# Mutations in an antibody Fv against a phasin domain-containing protein

The binder, an antibody Fv, covers a helical surface of a phasin domain-containing protein, where acidic residues and lysines lie among alanines and leucines. Every structure and binding outcome described here is computed, not measured.

Target: MRTFDTKAFFDVSQFEDIFFAPARAYTSLTVDFTEKLAHAQLDAAKAYADTGLAQVRAFAAVKDAEGLRGYMEGQQKVAKELTERLKGDAEKVVALQQDFVSESQKLTEANVKKATDTASKAASAK

Starting Fv: VH: QVQLVQSGAEVKKPGSSVKVSCKASGGSLSIYIIHWVRQAPGQGLEWIGRINPSIDLTNYNQKFKGRATITADKSTSTAYMELSSLRSEDTAVYYCARSSDGFPNSLLYWGQGTLVTVSS VL: QIQLTQSPSSLSASVGDRVTITCSASSSVTFLYWYQQKPGKAPKAWIYYASRLQSGVPSRFSGSGSGTDYTLTISSLQPEDFATYYCQQYYSYPLTFGGGTKVEIK

Computed backbone of the complex, before any changes:
């Protein structure tokens, strides 16, 4: 009846804590960041395309000088709204990037602490 | 539309613990950050901490570290905040809040609040 | 920790007045948010990224500022604007709020 130190040496839960759980957590963090970024980029691209197509259609409907003047005045409003959209989209990307970096750093700190604690427990069991 | 429904008011004695729940309806918690904020009577807002449910990563205000425990159950779309070693100064309304899609530390959707009263 | 100082702590103004609330940070912040809270209610997200209005916020509200100094302005105060307004930074942990500005209607 000898439960050899094999458990401490080959313990799946220690390997889980040091390697598999951290690997899954980093993978999840990266996938979540990529998904949010992709959704933001696709939402922005659709908005820019819709706006551009609407402007082409509006131009195609111009039939006289008064219509052209109205189209040009509308262009100024669209340009302002598009500029505000671009600023908002850029701010969102910055926020996502900063959070990803911050969460990666905290996750690394937590994983180092867990690995240190696991090593201490293994040493004590000897 | 996302709604955050919190558990009911509690009256607690000093030295005990309280666990407040926050259930999201109309949406998942899995890709959003859940924050906990408290407000003592007649006072301002104080951030307790947050959890990223997808990786079970928490960040606490140092003032509450050691007493506050934030957890989440993705299967029930419910977050929890437990505060231990309660004192009279812990009497407050406790709020949960969910981040926006693009701003993880924004507090976009708020729960209705849970009054926790600590008295002897 | 970044401390946010709001001024004034309270004010009384008449309907139609222009109201300005300030929020000063102890060091430079990138992301500043404003919340509106009415008595007995949870706060509502009001202005994000210093100047952008949340959906449903009346156009009489505006925000401005950068670095350490930020403002929330109500161009023509209405009775429904009676509330306490909080600024929030989330650039660094712990997340912090200003002390609040209570706006009362005369």
């Amino acid at each position: 009846m000898r439960t050899f130190d094999t458990k401490a040496f080959f313990d799946v839960s220690q390997f889980e804590d040091i390697f598999f759980a951290p690997a899954r957590a980093y993978t999840s963090l990266t996938v979540d960041f990529t998904e949010k970024l992709a959704h933001a980029q696709l939402d922005a691209a659709k908005a820019y395309a819709d706006t551009g197509l609407a402007q082409v259609r509006a131009f195609a409907a111009v039939k006289d000088a008064e219509g052209l003047r109205g189209y040009m005045e509308g262009q100024q409003k669209v340009a302002k709204e598009l500029t505000e959209r671009l600023k908002g989209d850029a701010e969102k990307v910055v926020a996502l990037q900063q959070d990803f970096v911050s969460e990666s750093q905290k996750l690394t700190e937590a994983n180092v602490k867990k690995a240190t604690d696991t090593a201490s427990k293994a040493a004590s069991a000897k | 539309q996302v709604q955050l429904v919190q558990s009911g008011a509690e009256v607690k004695k000093p030295g005990s613990s309280v666990k407040v729940s926050c259930k999201a309806s109309g949406g998942s918690l899995s890709i959003y950050i859940i924050h906990w904020v408290r407000q003592a009577p007649g006072q301002g807002l104080e951030w307790i901490g947050r959890i990223n449910p997808s990786i079970d990563l928490t960040n606490y205000n140092q003032k509450f570290k050691g007493r506050a425990t934030i957890t989440a159950d993705k299967s029930t779309s419910t977050a929890y905040m437990e505060l231990s070693s309660l004192r009279s100064e812990d009497t407050a309304v406790y709020y949960c809040a969910r981040s926006s899609d693009g701003f993880p530390n924004s507090l976009l959707y708020w729960g209705q609040g849970t009054l926790v009263t600590v008295s002897s | 920790q970044i401390q946010l100082t709001q001024s004034p702590s309270s004010l009384s103004a008449s309907v139609g007045d222009r109201v300005t609330i300030t929020c000063s940070a102890s060091s430079s912040v990138t992301f500043l948010y404003w919340y509106q809270q009415k008595p007995g209610k949870a706060p509502k997200a009001w202005i994000y990224y210093a100047s952008r209005l949340q959906s449903g916020v009346p156009s009489r509200f505006s925000g401005s500022g950068s670095g350490t100094d930020y403002t929330l302005t109500i161009s023509s105060l209405q009775p429904e604007d009676f509330a306490t307004y909080y600024c929030q930074q989330y650039y660094s942990y712990p997340l912090t709020f200003g002390g609040g500005t209570k706006v009362e209607i005369k």

Residues are numbered sequentially along each chain, not by an antibody scheme. Each mutant is compared with the baseline, the best design so far.

## Heavy-chain I33V and N52Y

Heavy-chain I33 only grazes target E103, whereas heavy-chain N52 packs against it and forms a hydrogen bond. With I33V and N52Y swapped in, the Fv ends up a weaker predicted binder. No reliable pose emerges. Tyrosine may be too large to replace the asparagine, although either mutation could be responsible.

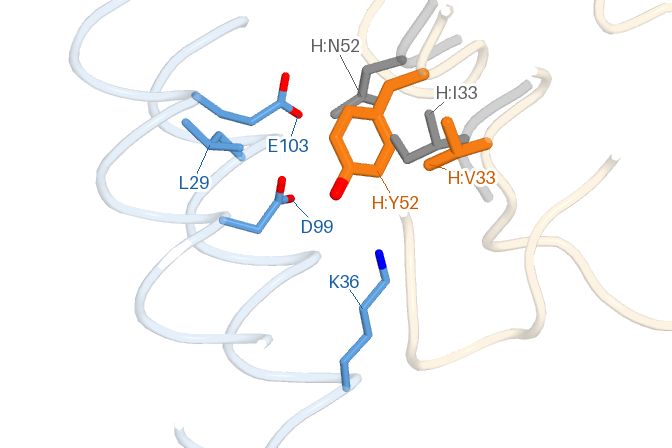
Heavy-chain N52Y and I33V overlaid on the baseline pose near target L29, K36, D99 and E103, with old side chains gray, new ones orange and target residues blue. Each close-up shows one of several predicted models, with close polar atoms joined by dashes; the text goes by what most predictions agree on, which may be fewer bonds.

## Light-chain R52Y

Light-chain R52 forms salt bridges with target E84 and E91. The R52Y complex is predicted to hold together less tightly than the baseline. Its geometry is uncertain, but a neutral ring presumably cannot replace a positive charge beside these glutamates.

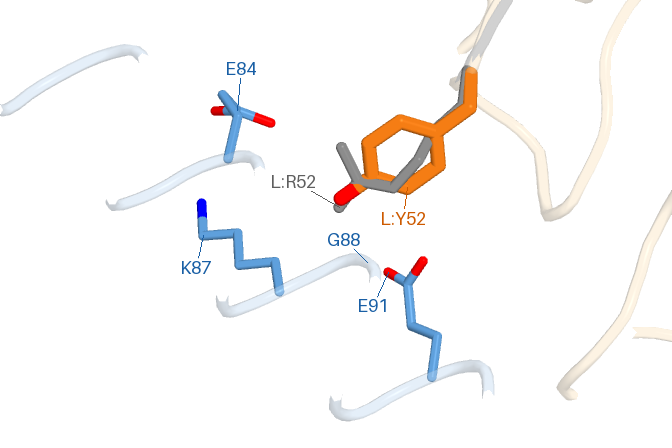
Light-chain R52Y overlaid on the baseline pose near target E84, K87, G88 and E91.

## Light-chain Y90F

Light-chain Y90 brushes target A95. Once Y90F is introduced, the modelled interaction persists essentially unaltered, and the baseline stands. The phenylalanine makes no steady target contact, and the missing hydroxyl appears to matter little.

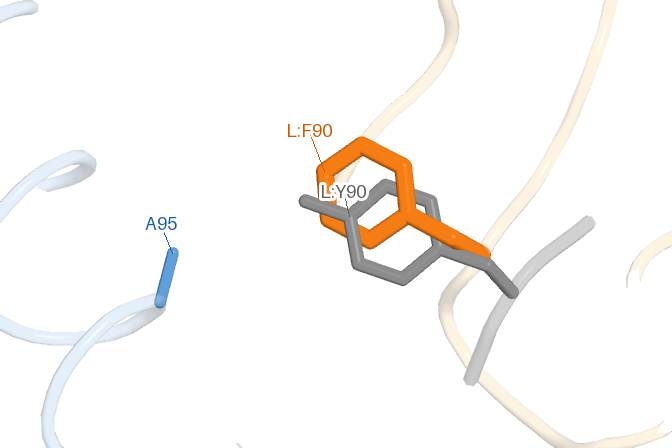
Light-chain Y90F beside target A95.

## Heavy-chain I31S

Heavy-chain I31 makes a backbone hydrogen bond to target K36. Swapping in I31S yields a stronger predicted binder, which becomes the baseline. Serine keeps the same bond, so the contacts do not explain the gain. A small polar side chain may simply suit these charged surroundings better.

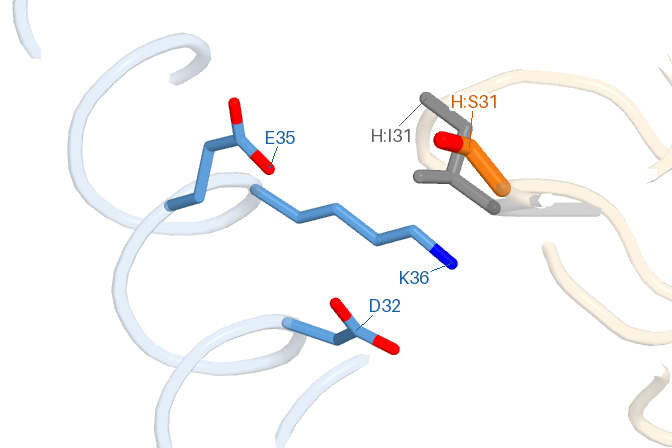
Heavy-chain I31S near target D32, E35 and K36.

## Light-chain R52L

In this baseline, light-chain R52 hydrogen-bonds to the backbone of target E84. The R52L complex is predicted to be far less tight than the baseline. It cannot be modelled reliably, but leucine's lack of charge and side-chain hydrogen-bond donors is a likely cause.

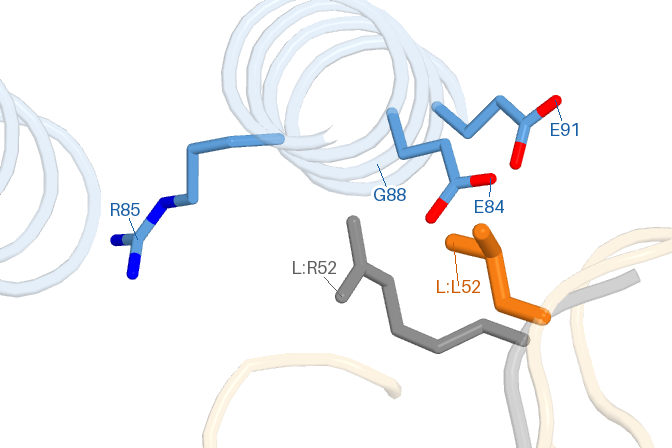
Light-chain R52L near target E84, R85, G88 and E91.

## Light-chain R52N

Light-chain R52N replaces the same arginine, bonded to target E84, with a short amide. Once it is introduced, the computed interaction weakens sharply and the pose becomes uncertain. Polarity alone seems insufficient without arginine's reach and charge.

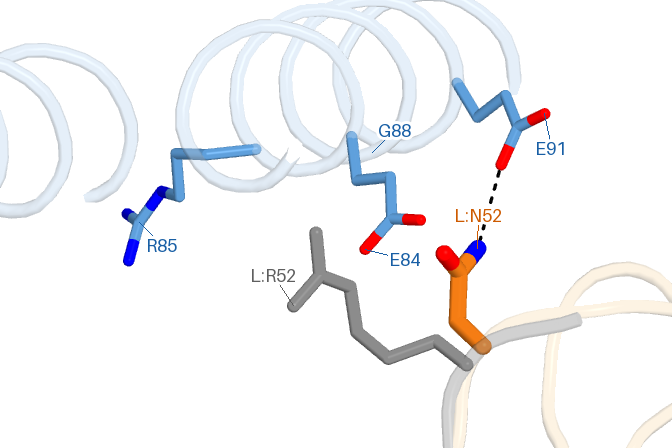
Light-chain R52N near target E84, R85, G88 and E91.

## Heavy-chain R50L

Heavy-chain R50 forms salt bridges with target D99 and E103. With R50L swapped in, the Fv ends up a much weaker predicted binder. No dependable arrangement is found, plausibly because leucine leaves this acidic pair without its countercharge.

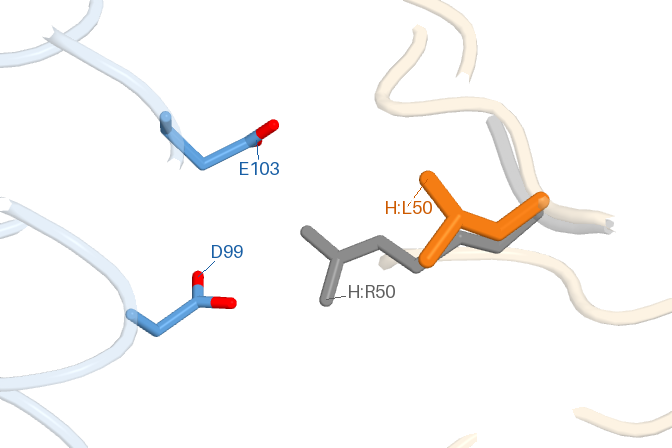
Heavy-chain R50L overlaid on the baseline pose near target D99 and E103.

## Heavy-chain N105D and light-chain R52E

Heavy-chain N105 grazes target D99, while light-chain R52 bonds to the target E84 backbone. The complex carrying N105D and R52E is predicted to be far looser than the baseline. Its contacts are unresolved. Both mutations put negative charge near target acids, suggesting repulsion, but their effects cannot be separated.

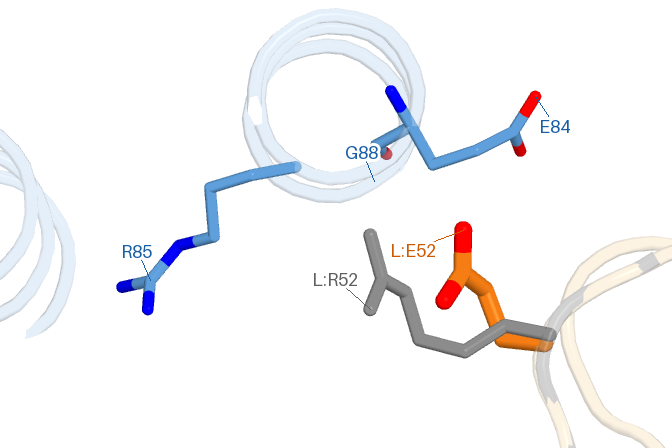
Light-chain R52E overlaid on the baseline pose near target E84, R85 and G88.

## Heavy-chain I33K and P104L

Heavy-chain I33 lightly contacts target E103, and heavy-chain P104 rests against target D99. Once I33K and P104L are introduced, predicted binding stays about the same, and neither is retained. The lysine forms salt bridges with both acids and lies against E103, while the leucine finds no steady partner. Light-chain Y49 gains contact with target A95, but heavy-chain R50, S54 and L57 lose their links to target D99, D32 and E103, respectively. Gains and losses may cancel.

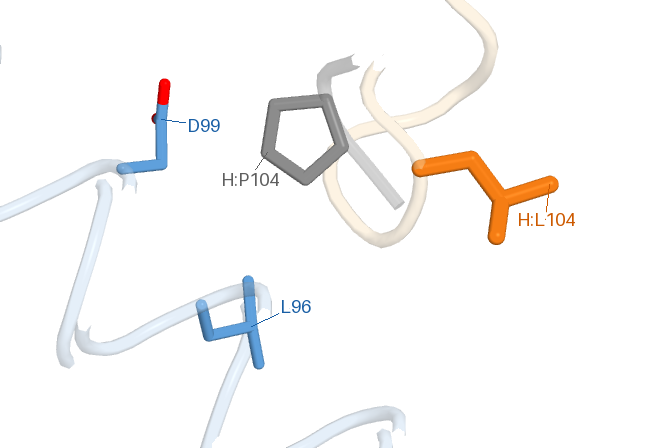
Heavy-chain P104L near target L96 and D99.

## Heavy-chain P104A and light-chain T30V

Heavy-chain P104 sits against target D99, whereas light-chain T30 has no consistent target contact. Swapping in P104A and T30V gives a far weaker predicted binder, with no trustworthy pose. Losing proline's rigidity may unsettle the loop, yet the preceding mutant loses it without net harm, so the cause remains open.

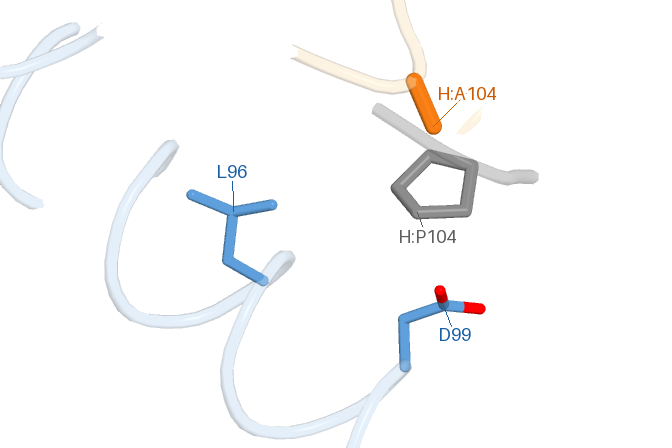
Heavy-chain P104A near target L96 and D99.

## Heavy-chain G102Y

Heavy-chain G102, in CDR-H3, scarcely reaches target K92, A95 and L96. The G102Y complex is predicted to be tighter than the baseline, and the mutation is carried forward. Tyrosine packs against target A40 and K92 and hydrogen-bonds to target D43, apparently filling space that glycine leaves empty.

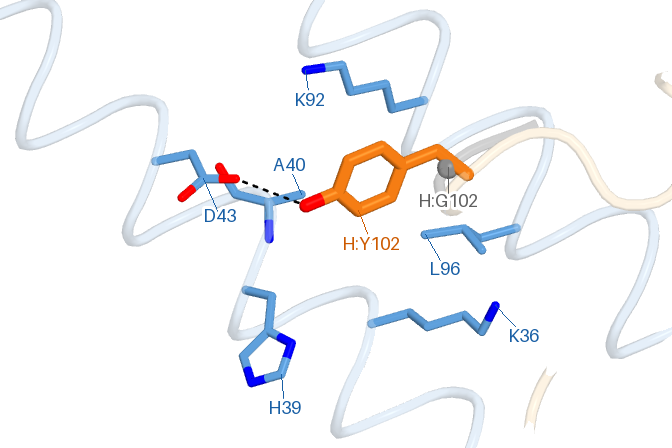
Heavy-chain G102Y among target K36, H39, A40, D43, K92 and L96.

## Heavy-chain I55F and Y102L

Heavy-chain I55 rests on target A25, while heavy-chain Y102 engages target A40, D43 and K92. Once I55F and Y102L are introduced, the modelled interaction weakens greatly, and the Fv cannot be placed with confidence. Phenylalanine may crowd its site, leucine may fail to replace the ring's packing, or both.

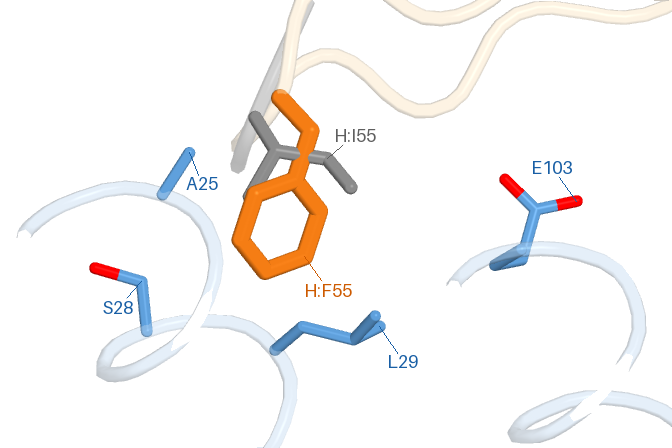
Heavy-chain I55F near target A25, S28, L29 and E103.

## Light-chain Y90F in the current baseline

Light-chain Y90 still only skims target A95. With Y90F swapped in, the Fv is expected to bind much like the baseline, which stands. Phenylalanine brushes target Q98, and light-chain Y91 gains a backbone hydrogen bond to that residue, apparently to little effect.

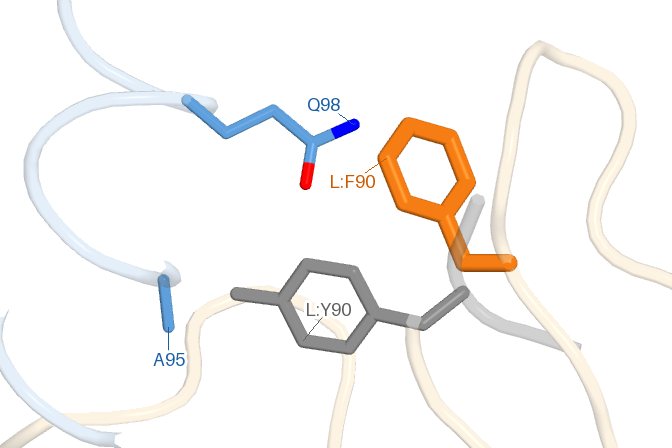
Light-chain Y90F near target A95 and Q98.

## Heavy-chain I33N and T58Q

Heavy-chain I33 and T58 make marginal contact with target E103 and K106, respectively. The complex carrying I33N and T58Q is predicted to be tighter, and becomes the baseline. The asparagine still only grazes E103, and the glutamine has no steady partner. Elsewhere, heavy-chain S31, Y32 and Y102 gain packing against target D32, K36 and L96, respectively, while heavy-chain R50, L57 and Y102 lose their links to target D99, E103 and D43. The benefit may come from a resettled interface and cannot be assigned to either mutation alone.

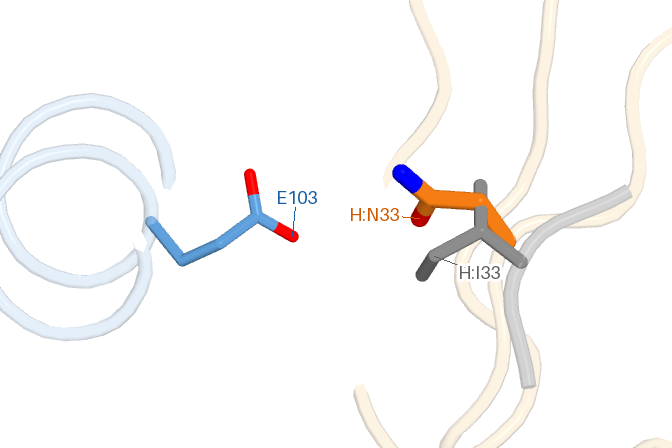
Heavy-chain I33N beside target E103.

## Heavy-chain Y102Q

Heavy-chain Y102 now lies against target A40, K92 and L96. Once Y102Q is introduced, the predicted interaction weakens greatly. Glutamine retains only the K92 contact, although heavy-chain P104 picks up target L96. A flexible amide probably covers this largely nonpolar patch less well than a ring.

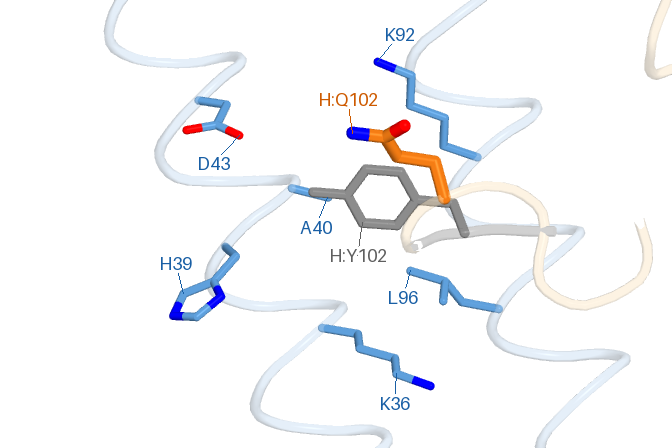
Heavy-chain Y102Q among target K36, H39, A40, D43, K92 and L96.

## Heavy-chain F103S

Heavy-chain F103 packs against target E91, K92 and A95. Swapping in F103S leaves a far weaker predicted binder. Serine merely brushes target D99, and heavy-chain Y32 loses target K36. Heavy-chain S31 gains a hydrogen bond to target D32 and light-chain Y49 meets target A95, but these apparently cannot replace the ring's packing.

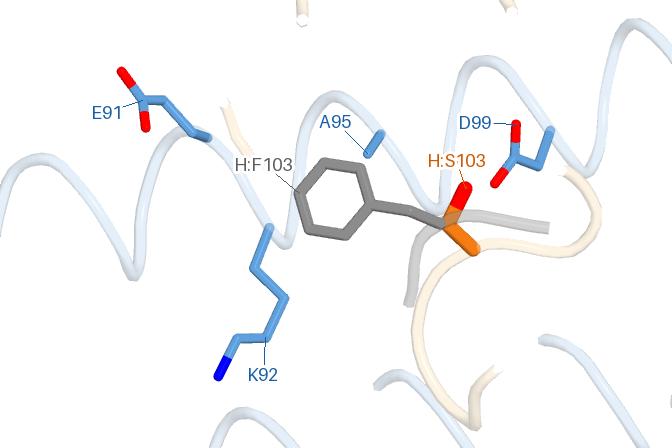
Heavy-chain F103S near target E91, K92, A95 and D99.

## Heavy-chain I31S, I33N, T58Q and G102Y together

The best design carries these four mutations and is predicted to bind far better than the starting Fv. Its interface is modelled with moderate confidence.

Final Fv: VH: QVQLVQSGAEVKKPGSSVKVSCKASGGSLSSYNIHWVRQAPGQGLEWIGRINPSIDLQNYNQKFKGRATITADKSTSTAYMELSSLRSEDTAVYYCARSSDYFPNSLLYWGQGTLVTVSS VL: QIQLTQSPSSLSASVGDRVTITCSASSSVTFLYWYQQKPGKAPKAWIYYASRLQSGVPSRFSGSGSGTDYTLTISSLQPEDFATYYCQQYYSYPLTFGGGTKVEIK

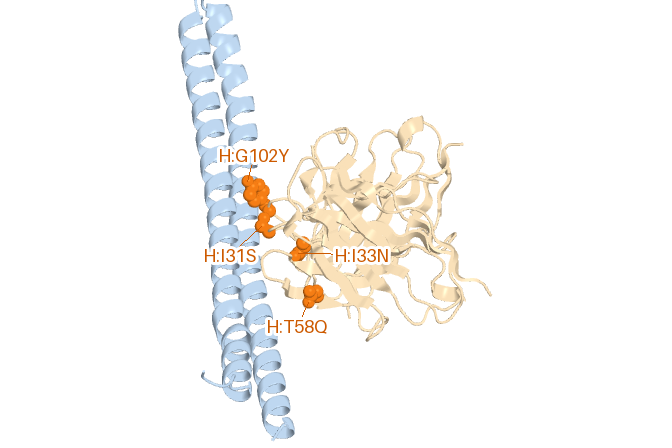
The whole final complex, with the target pale blue, the binder pale orange and side chains differing from the start as orange spheres.

Against this target, the predictions favor aromatic packing flanked by positive charge. Heavy-chain Y102 and F103 supply rings against target A40, E91, K92, A95 and L96. Heavy-chain R50 pairs with target E103, and light-chain R52 with target E84 and E91. Serine is favored over isoleucine at heavy-chain position 31, while light-chain position 90 accepts tyrosine or phenylalanine. Support for heavy-chain N33, N52, I55, Q58 and P104 is less direct, resting on paired mutations. The predictions disfavor replacing either arginine with a neutral or, at light-chain position 52, probably an acidic residue, and exchanging either CDR-H3 ring for a smaller polar side chain.